Student: The target is the hydrogenase maturation factor HypA from Nostoc sp.: MHELGITQNIVAIVSEYAQGSKVNRILLEIGKLSAIMPDAVQFCFDICSKGTSLEGAVLEIREIPGLAKCRQCGAEIALEKPFGICGCGSVHLDVITGEELKIKEIEVEEVCV

The starting minibinder is: GKRKLTKEQRRYFMEQLEDLEEEYENHMSSDDFKLAIKSAKPISKKGGRIRYELETFSAFRMASRYKRMIDMLEEFIREFDEENQ

The structures and binding effects here may be plausible, but all are computed rather than measured. Tell me what the binder mutations Q9Y, I37F and T56F together do to affinity.

Tutor: They lower predicted affinity sharply. Y9 keeps the contacts Q9 had around the target's I85, G89 and V91, but F37 loses the target's I13, and F56 gives up threonine's hydrogen bond to the backbone of target I103. The binder's S58 also loses its bond to target L101. Bulky rings may disturb the fit of these strands, though no mutation can be blamed individually. The starting design remains the parent sequence.

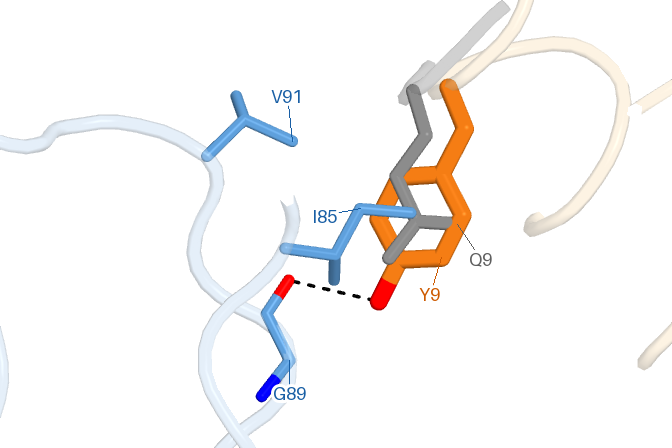
Q9Y beside the target's I85, G89 and V91, with the old side chain gray, the new one orange and target residues blue. Only one of the repeated predictions is pictured each time, with dashes for its possible hydrogen bonds; the text goes by what most predictions agree on, which may be fewer bonds.

Student: Does combining Y12F, S30V and N84D tend to improve or spoil binding?

Tutor: It seems to do neither in the prediction. F12, in the first helix, rests against the target's V91 and H92 as tyrosine did, suggesting that the hydroxyl is dispensable. Binder positions 30 and 84 have no lasting target contact before or after. The parent sequence stays.

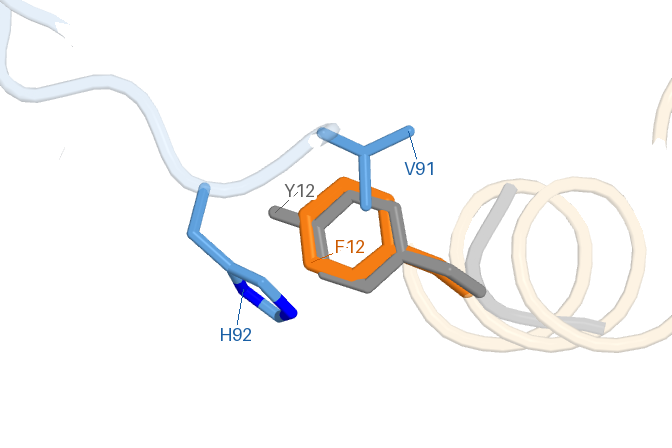
Y12F with the target's V91 and H92.

Student: True or false: S64E strengthens binding.

Tutor: False; predicted binding is essentially unchanged, so it is not kept. In the second helix, S64 hydrogen bonds to the target's H2. Glutamate bonds to that residue's backbone and reaches target M1, but brings its negative charge near target E3, while the binder's R68 loses its bond to H2. These effects may cancel.

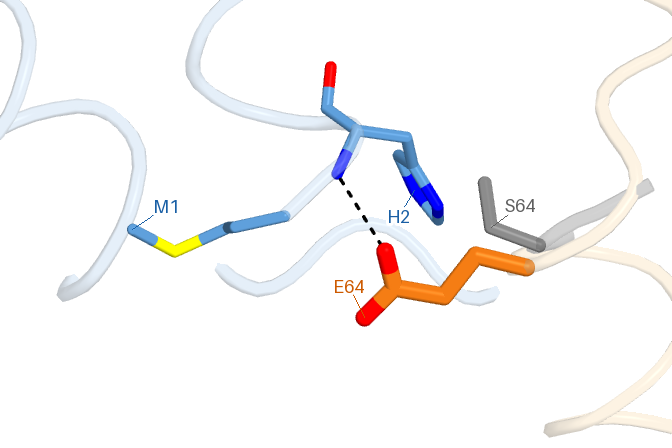
S64E with the target's M1 and H2.

Student: After Q9L, F13L and R65K, how well does this binder bind?

Tutor: Much less well, the prediction says, and the mutant is dropped. Q9 and F13 covered the target's I85 and V91, with Q9 also hydrogen bonding to the backbone of target G89. Neither leucine holds a stable contact. K65 loses arginine's bond to the backbone of target S34 and only grazes target E99. The first helix probably loses much of its grip, but its share cannot be separated from that of R65K.

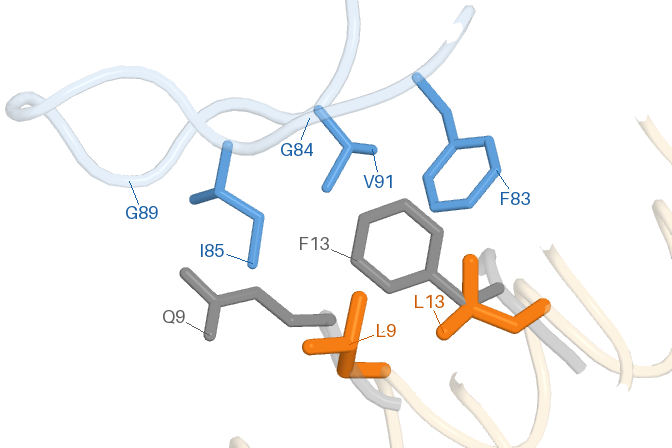
Q9L and F13L with the target's F83, G84, I85, G89 and V91.

Student: What does F80Y do to binding?

Tutor: Nothing notable; predicted binding holds steady. Either ring, late in the second helix, lies against the target's I85, and the added hydroxyl finds no partner on the target. The parent sequence keeps F80.

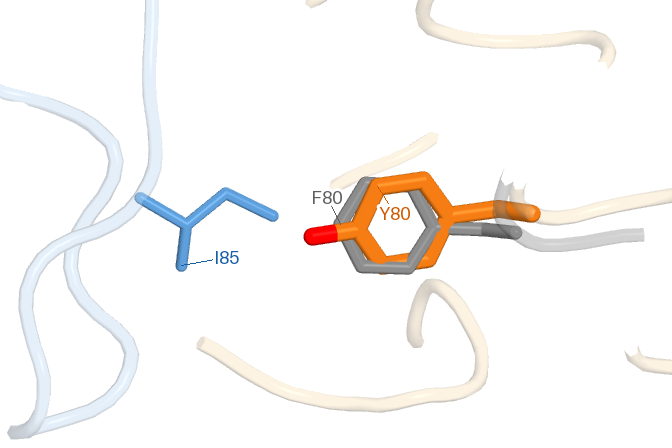
F80Y with the target's I85.

Student: Tell me what N84D alone does to affinity.

Tutor: It leaves predicted affinity about the same. Neither residue engages the target from this spot near the binder's C-terminus, so the new charge has little to act on. It is not carried forward.

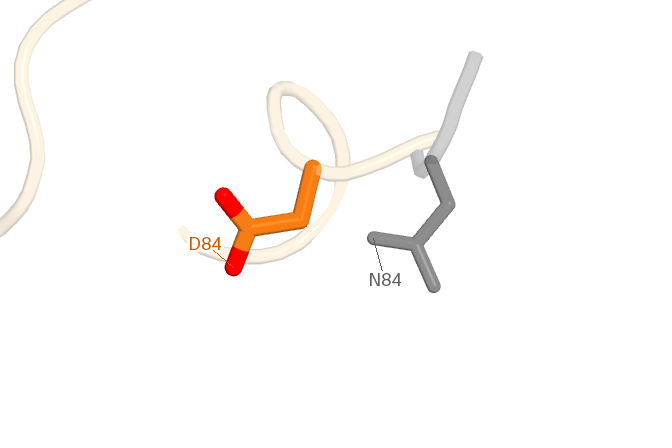
N84D, with the old binder laid onto the new pose and no target residue close enough to be drawn.

Student: Do I37R, L54Y and E79D together tend to improve or spoil binding?

Tutor: They tend to spoil it in the model. R37 bonds through the backbone to the target's Y17 but loses target I13. Y54 retains the backbone pairing with target K104, yet leaves target I103 and reaches toward Y17. D79 loses a marginal contact with target K81. My inference is that the hydrophobic surface between the target's helix and strand suits isoleucine and leucine better than these larger, more polar residues. The parent sequence is unchanged.

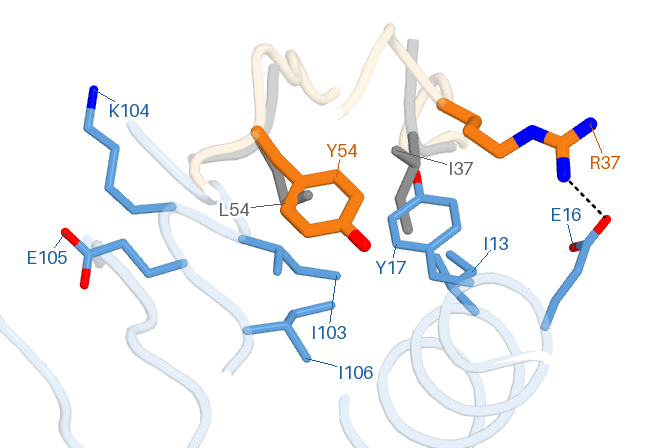
L54Y and I37R with the target's I13, E16, Y17 and I103 through I106.

Student: True or false: A36K strengthens binding.

Tutor: False; computed binding hardly moves. Alanine and lysine alike only brush the target's I13 from the first strand, so the longer side chain probably points away from the interface. A36 stays.

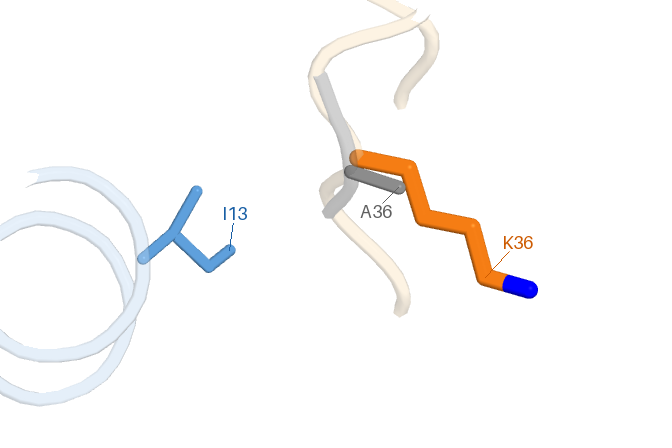
A36K with the target's I13.

Student: After K34N, M62S and S64E, how well does this binder bind?

Tutor: Probably better than before, by prediction, and this mutant becomes the parent sequence. In the loop, M62 lay against the target's H2 and I6; the smaller S62 leaves I6 and hydrogen bonds to H2. The binder's F60 now reaches I6, while its F33 shifts toward target G5. E64 again bonds to the backbone of H2, and position 34 has no lasting target contact either way. Since S64E alone was neutral, the gain presumably needs at least one of the other mutations, perhaps through a better fit around the target's N-terminus.

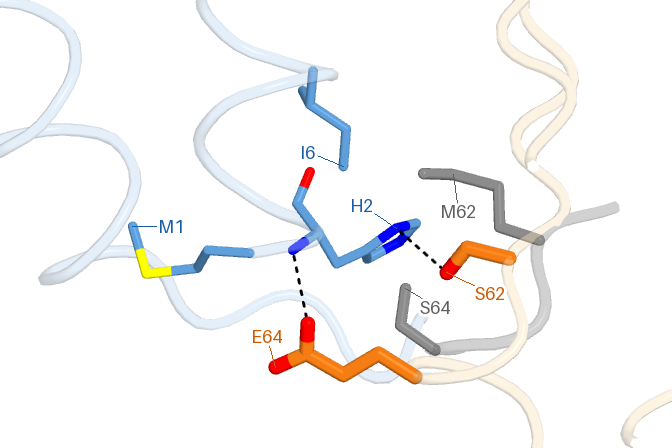
S64E and M62S with the target's M1, H2 and I6.

Student: What does Y12F do to binding in this parent sequence?

Tutor: Nothing notable is predicted. The ring still meets the target's V91 and H92, and with the mutation now isolated, the case that the hydroxyl adds little is firmer. Y12 is retained.

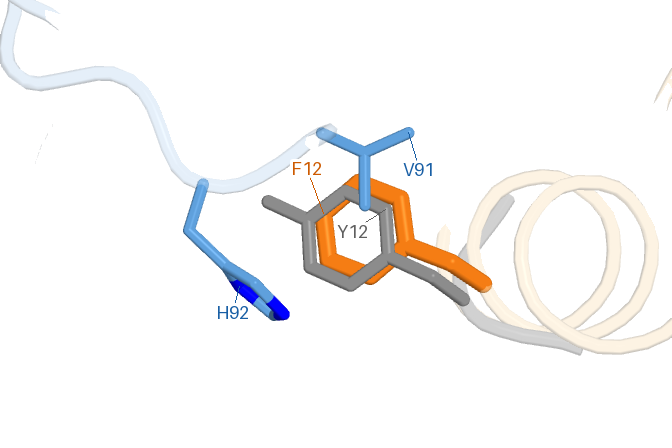
Y12F beside the target's V91 and H92.

Student: Tell me what L35Y, I37V and E64D do to affinity.

Tutor: Together they lower predicted affinity, so none is kept. Y35 loses leucine's contacts with the target's N9 and I10 and hydrogen bonds to the backbone of target I103, which the binder's T56 lets go of. The shorter V37 no longer reaches target I13, and D64 loses the bond to the backbone of target H2. Tyrosine may be displacing threonine, but any of these changes could contribute.

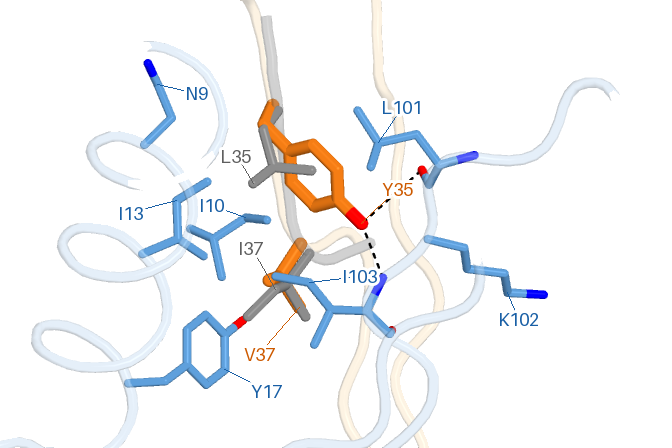
L35Y and I37V with the target's N9, I10, I13, Y17 and L101 through I103.

Student: Does R65Y tend to improve or spoil binding?

Tutor: It tends to improve predicted binding, and it joins the parent sequence. R65, in the second helix, touched the target's H2 and hydrogen bonded to the backbone of target S34. Tyrosine gives up that bond and lies against both H2 and target A35. The gain belongs to this mutation alone, plausibly because a flat, fairly rigid ring covers that surface better than a flexible charged chain.

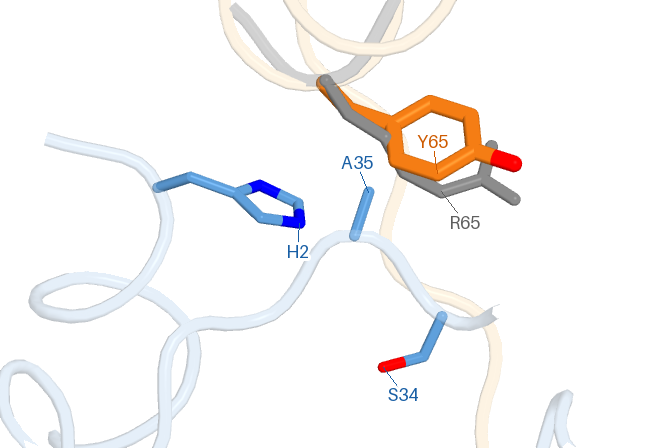
R65Y with the target's H2, S34 and A35.

Student: True or false: R49K strengthens binding.

Tutor: False; predicted binding is essentially unchanged. On the second strand, R49 forms a salt bridge with the target's E107 and a hydrogen bond to target N24. Lysine loses both, though it still touches E107. Such polar contacts may be worth little where water competes for them. R49 stays.

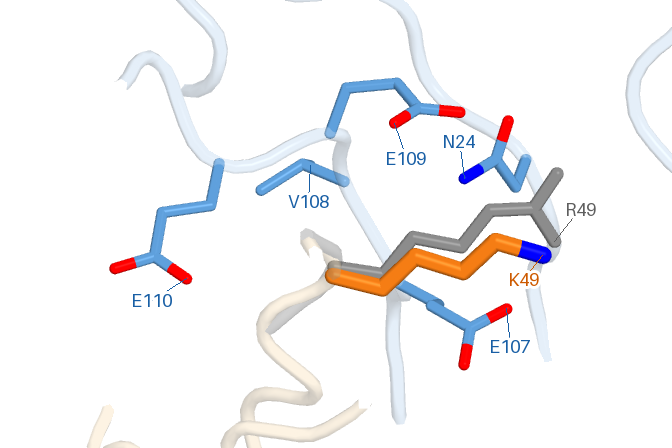
R49K with the target's N24 and E107 through E110.

Student: After L35I, R49K and Y65R, how well does this binder bind?

Tutor: Probably less well, according to the model, so the parent sequence stands. The branched I35 loses the target's I10 and I13 while reaching target I103. K49 again lacks the salt bridge, and R65 trades target A35 for the bond to target S34. R49K alone was neutral and Y65R undoes a predicted gain, so that reversal is a likely contributor, with L35I possibly adding to it.

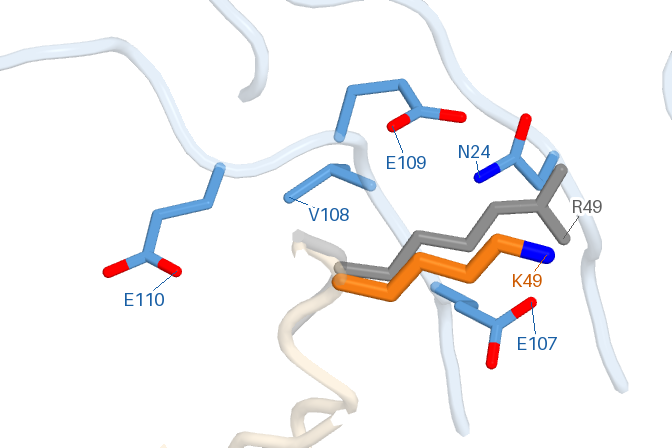
R49K beside the target's N24, E107, V108, E109 and E110.

Student: What does S58A do to binding?

Tutor: Nothing notable; computed binding holds steady. On the second strand, serine hydrogen bonds to the backbone of the target's L101, whereas alanine simply rests against that residue. The bond appears replaceable by a small nonpolar contact. The mutation is not adopted.

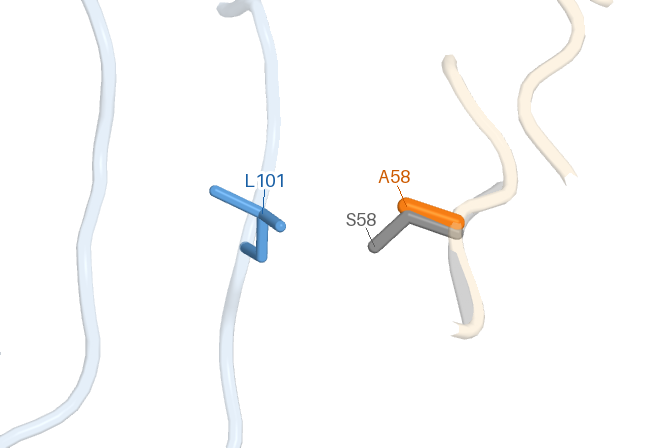
S58A with the target's L101.

Student: Tell me what F33L, Y52R and F60Y do to affinity.

Tutor: They lower predicted affinity, and the mutant is set aside. L33 leaves the target's H2 and G5 for its N9. R52 keeps the backbone pairing with target I106 and hydrogen bonds to target Y17, but loses the ring's packing against target I106 and V108. Y60 keeps target I6 and gains H2, at the expense of N9 and target L101. Poorer hydrophobic coverage is a reasonable explanation, though the mutations are not separated.

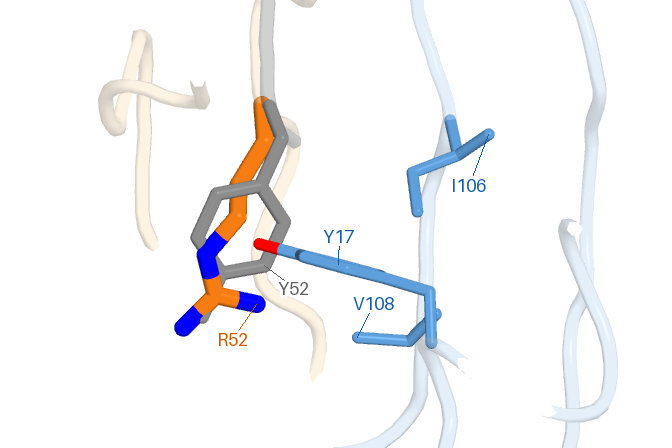
Y52R with the target's Y17, I106 and V108.

Student: Does A40S tend to improve or spoil binding?

Tutor: It seems to do neither in the prediction, and A40 stays. Serine preserves this first-strand contact with the target's Y17 and adds a hydrogen bond to it, which may merely replace one with water.

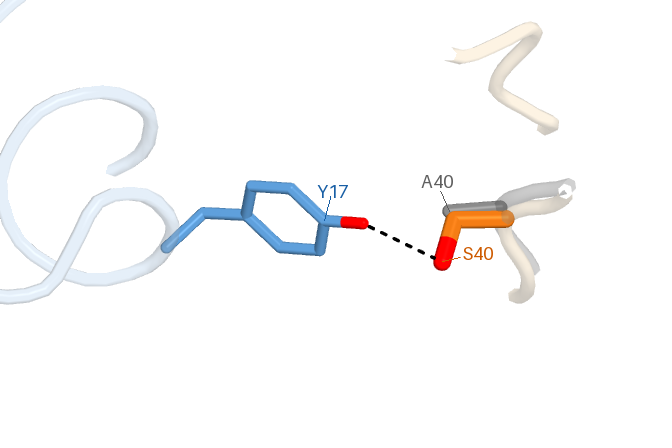
A40S with the target's Y17.

Student: Which design comes out best overall?

Tutor: The one carrying K34N, M62S, S64E and R65Y, which is predicted to bind better than the start, with a confidently modelled interface: GKRKLTKEQRRYFMEQLEDLEEEYENHMSSDDFNLAIKSAKPISKKGGRIRYELETFSAFRSAEYYKRMIDMLEEFIREFDEENQ

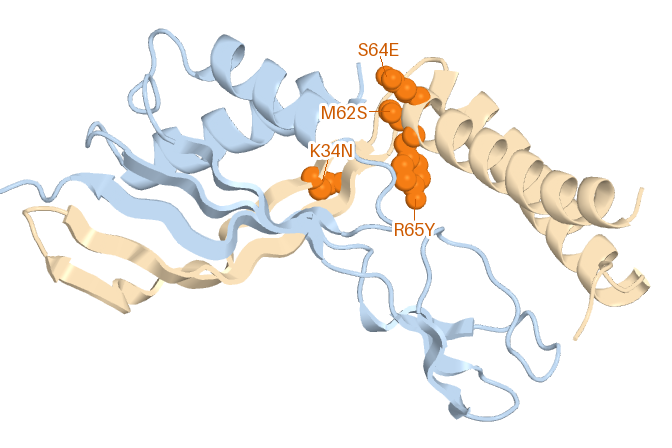
The whole final complex, with the target pale blue, the binder pale orange and side chains that differ from the start as orange spheres.

Student: What does this target want from a binder?

Tutor: The predictions favor a strand that pairs with the target's edge strand, through binder G48, I50, Y52 and L54 opposite target E110, V108, I106 and K104. Around it they favor hydrophobic side chains of matching shape: binder L35 and I37 against target I10, I13 and Y17, binder Y52 and L54 over target I103, I106 and V108, and binder F60 by target I6 and L101. The binder's T56 adds a hydrogen bond to the backbone of I103.

The target's loop from P82 to H92 is covered by the binder's helices, using the rings at 12, 13, 76 and 80, with Q9 supplying a hydrogen bond. Near the target's H2 and A35, the predictions favor tyrosine at binder position 65, the best isolated evidence for a gain, and serine at 62 with glutamate at 64, supported only as part of a combination.

They argue against large or charged replacements in the hydrophobic strand positions and against trading Q9 and F13 for leucines, although those warnings come from combined mutations. Conservative changes at binder positions 12, 40, 49, 58 and 80 are tolerated, and an extra hydrogen bond is no guarantee of better predicted binding.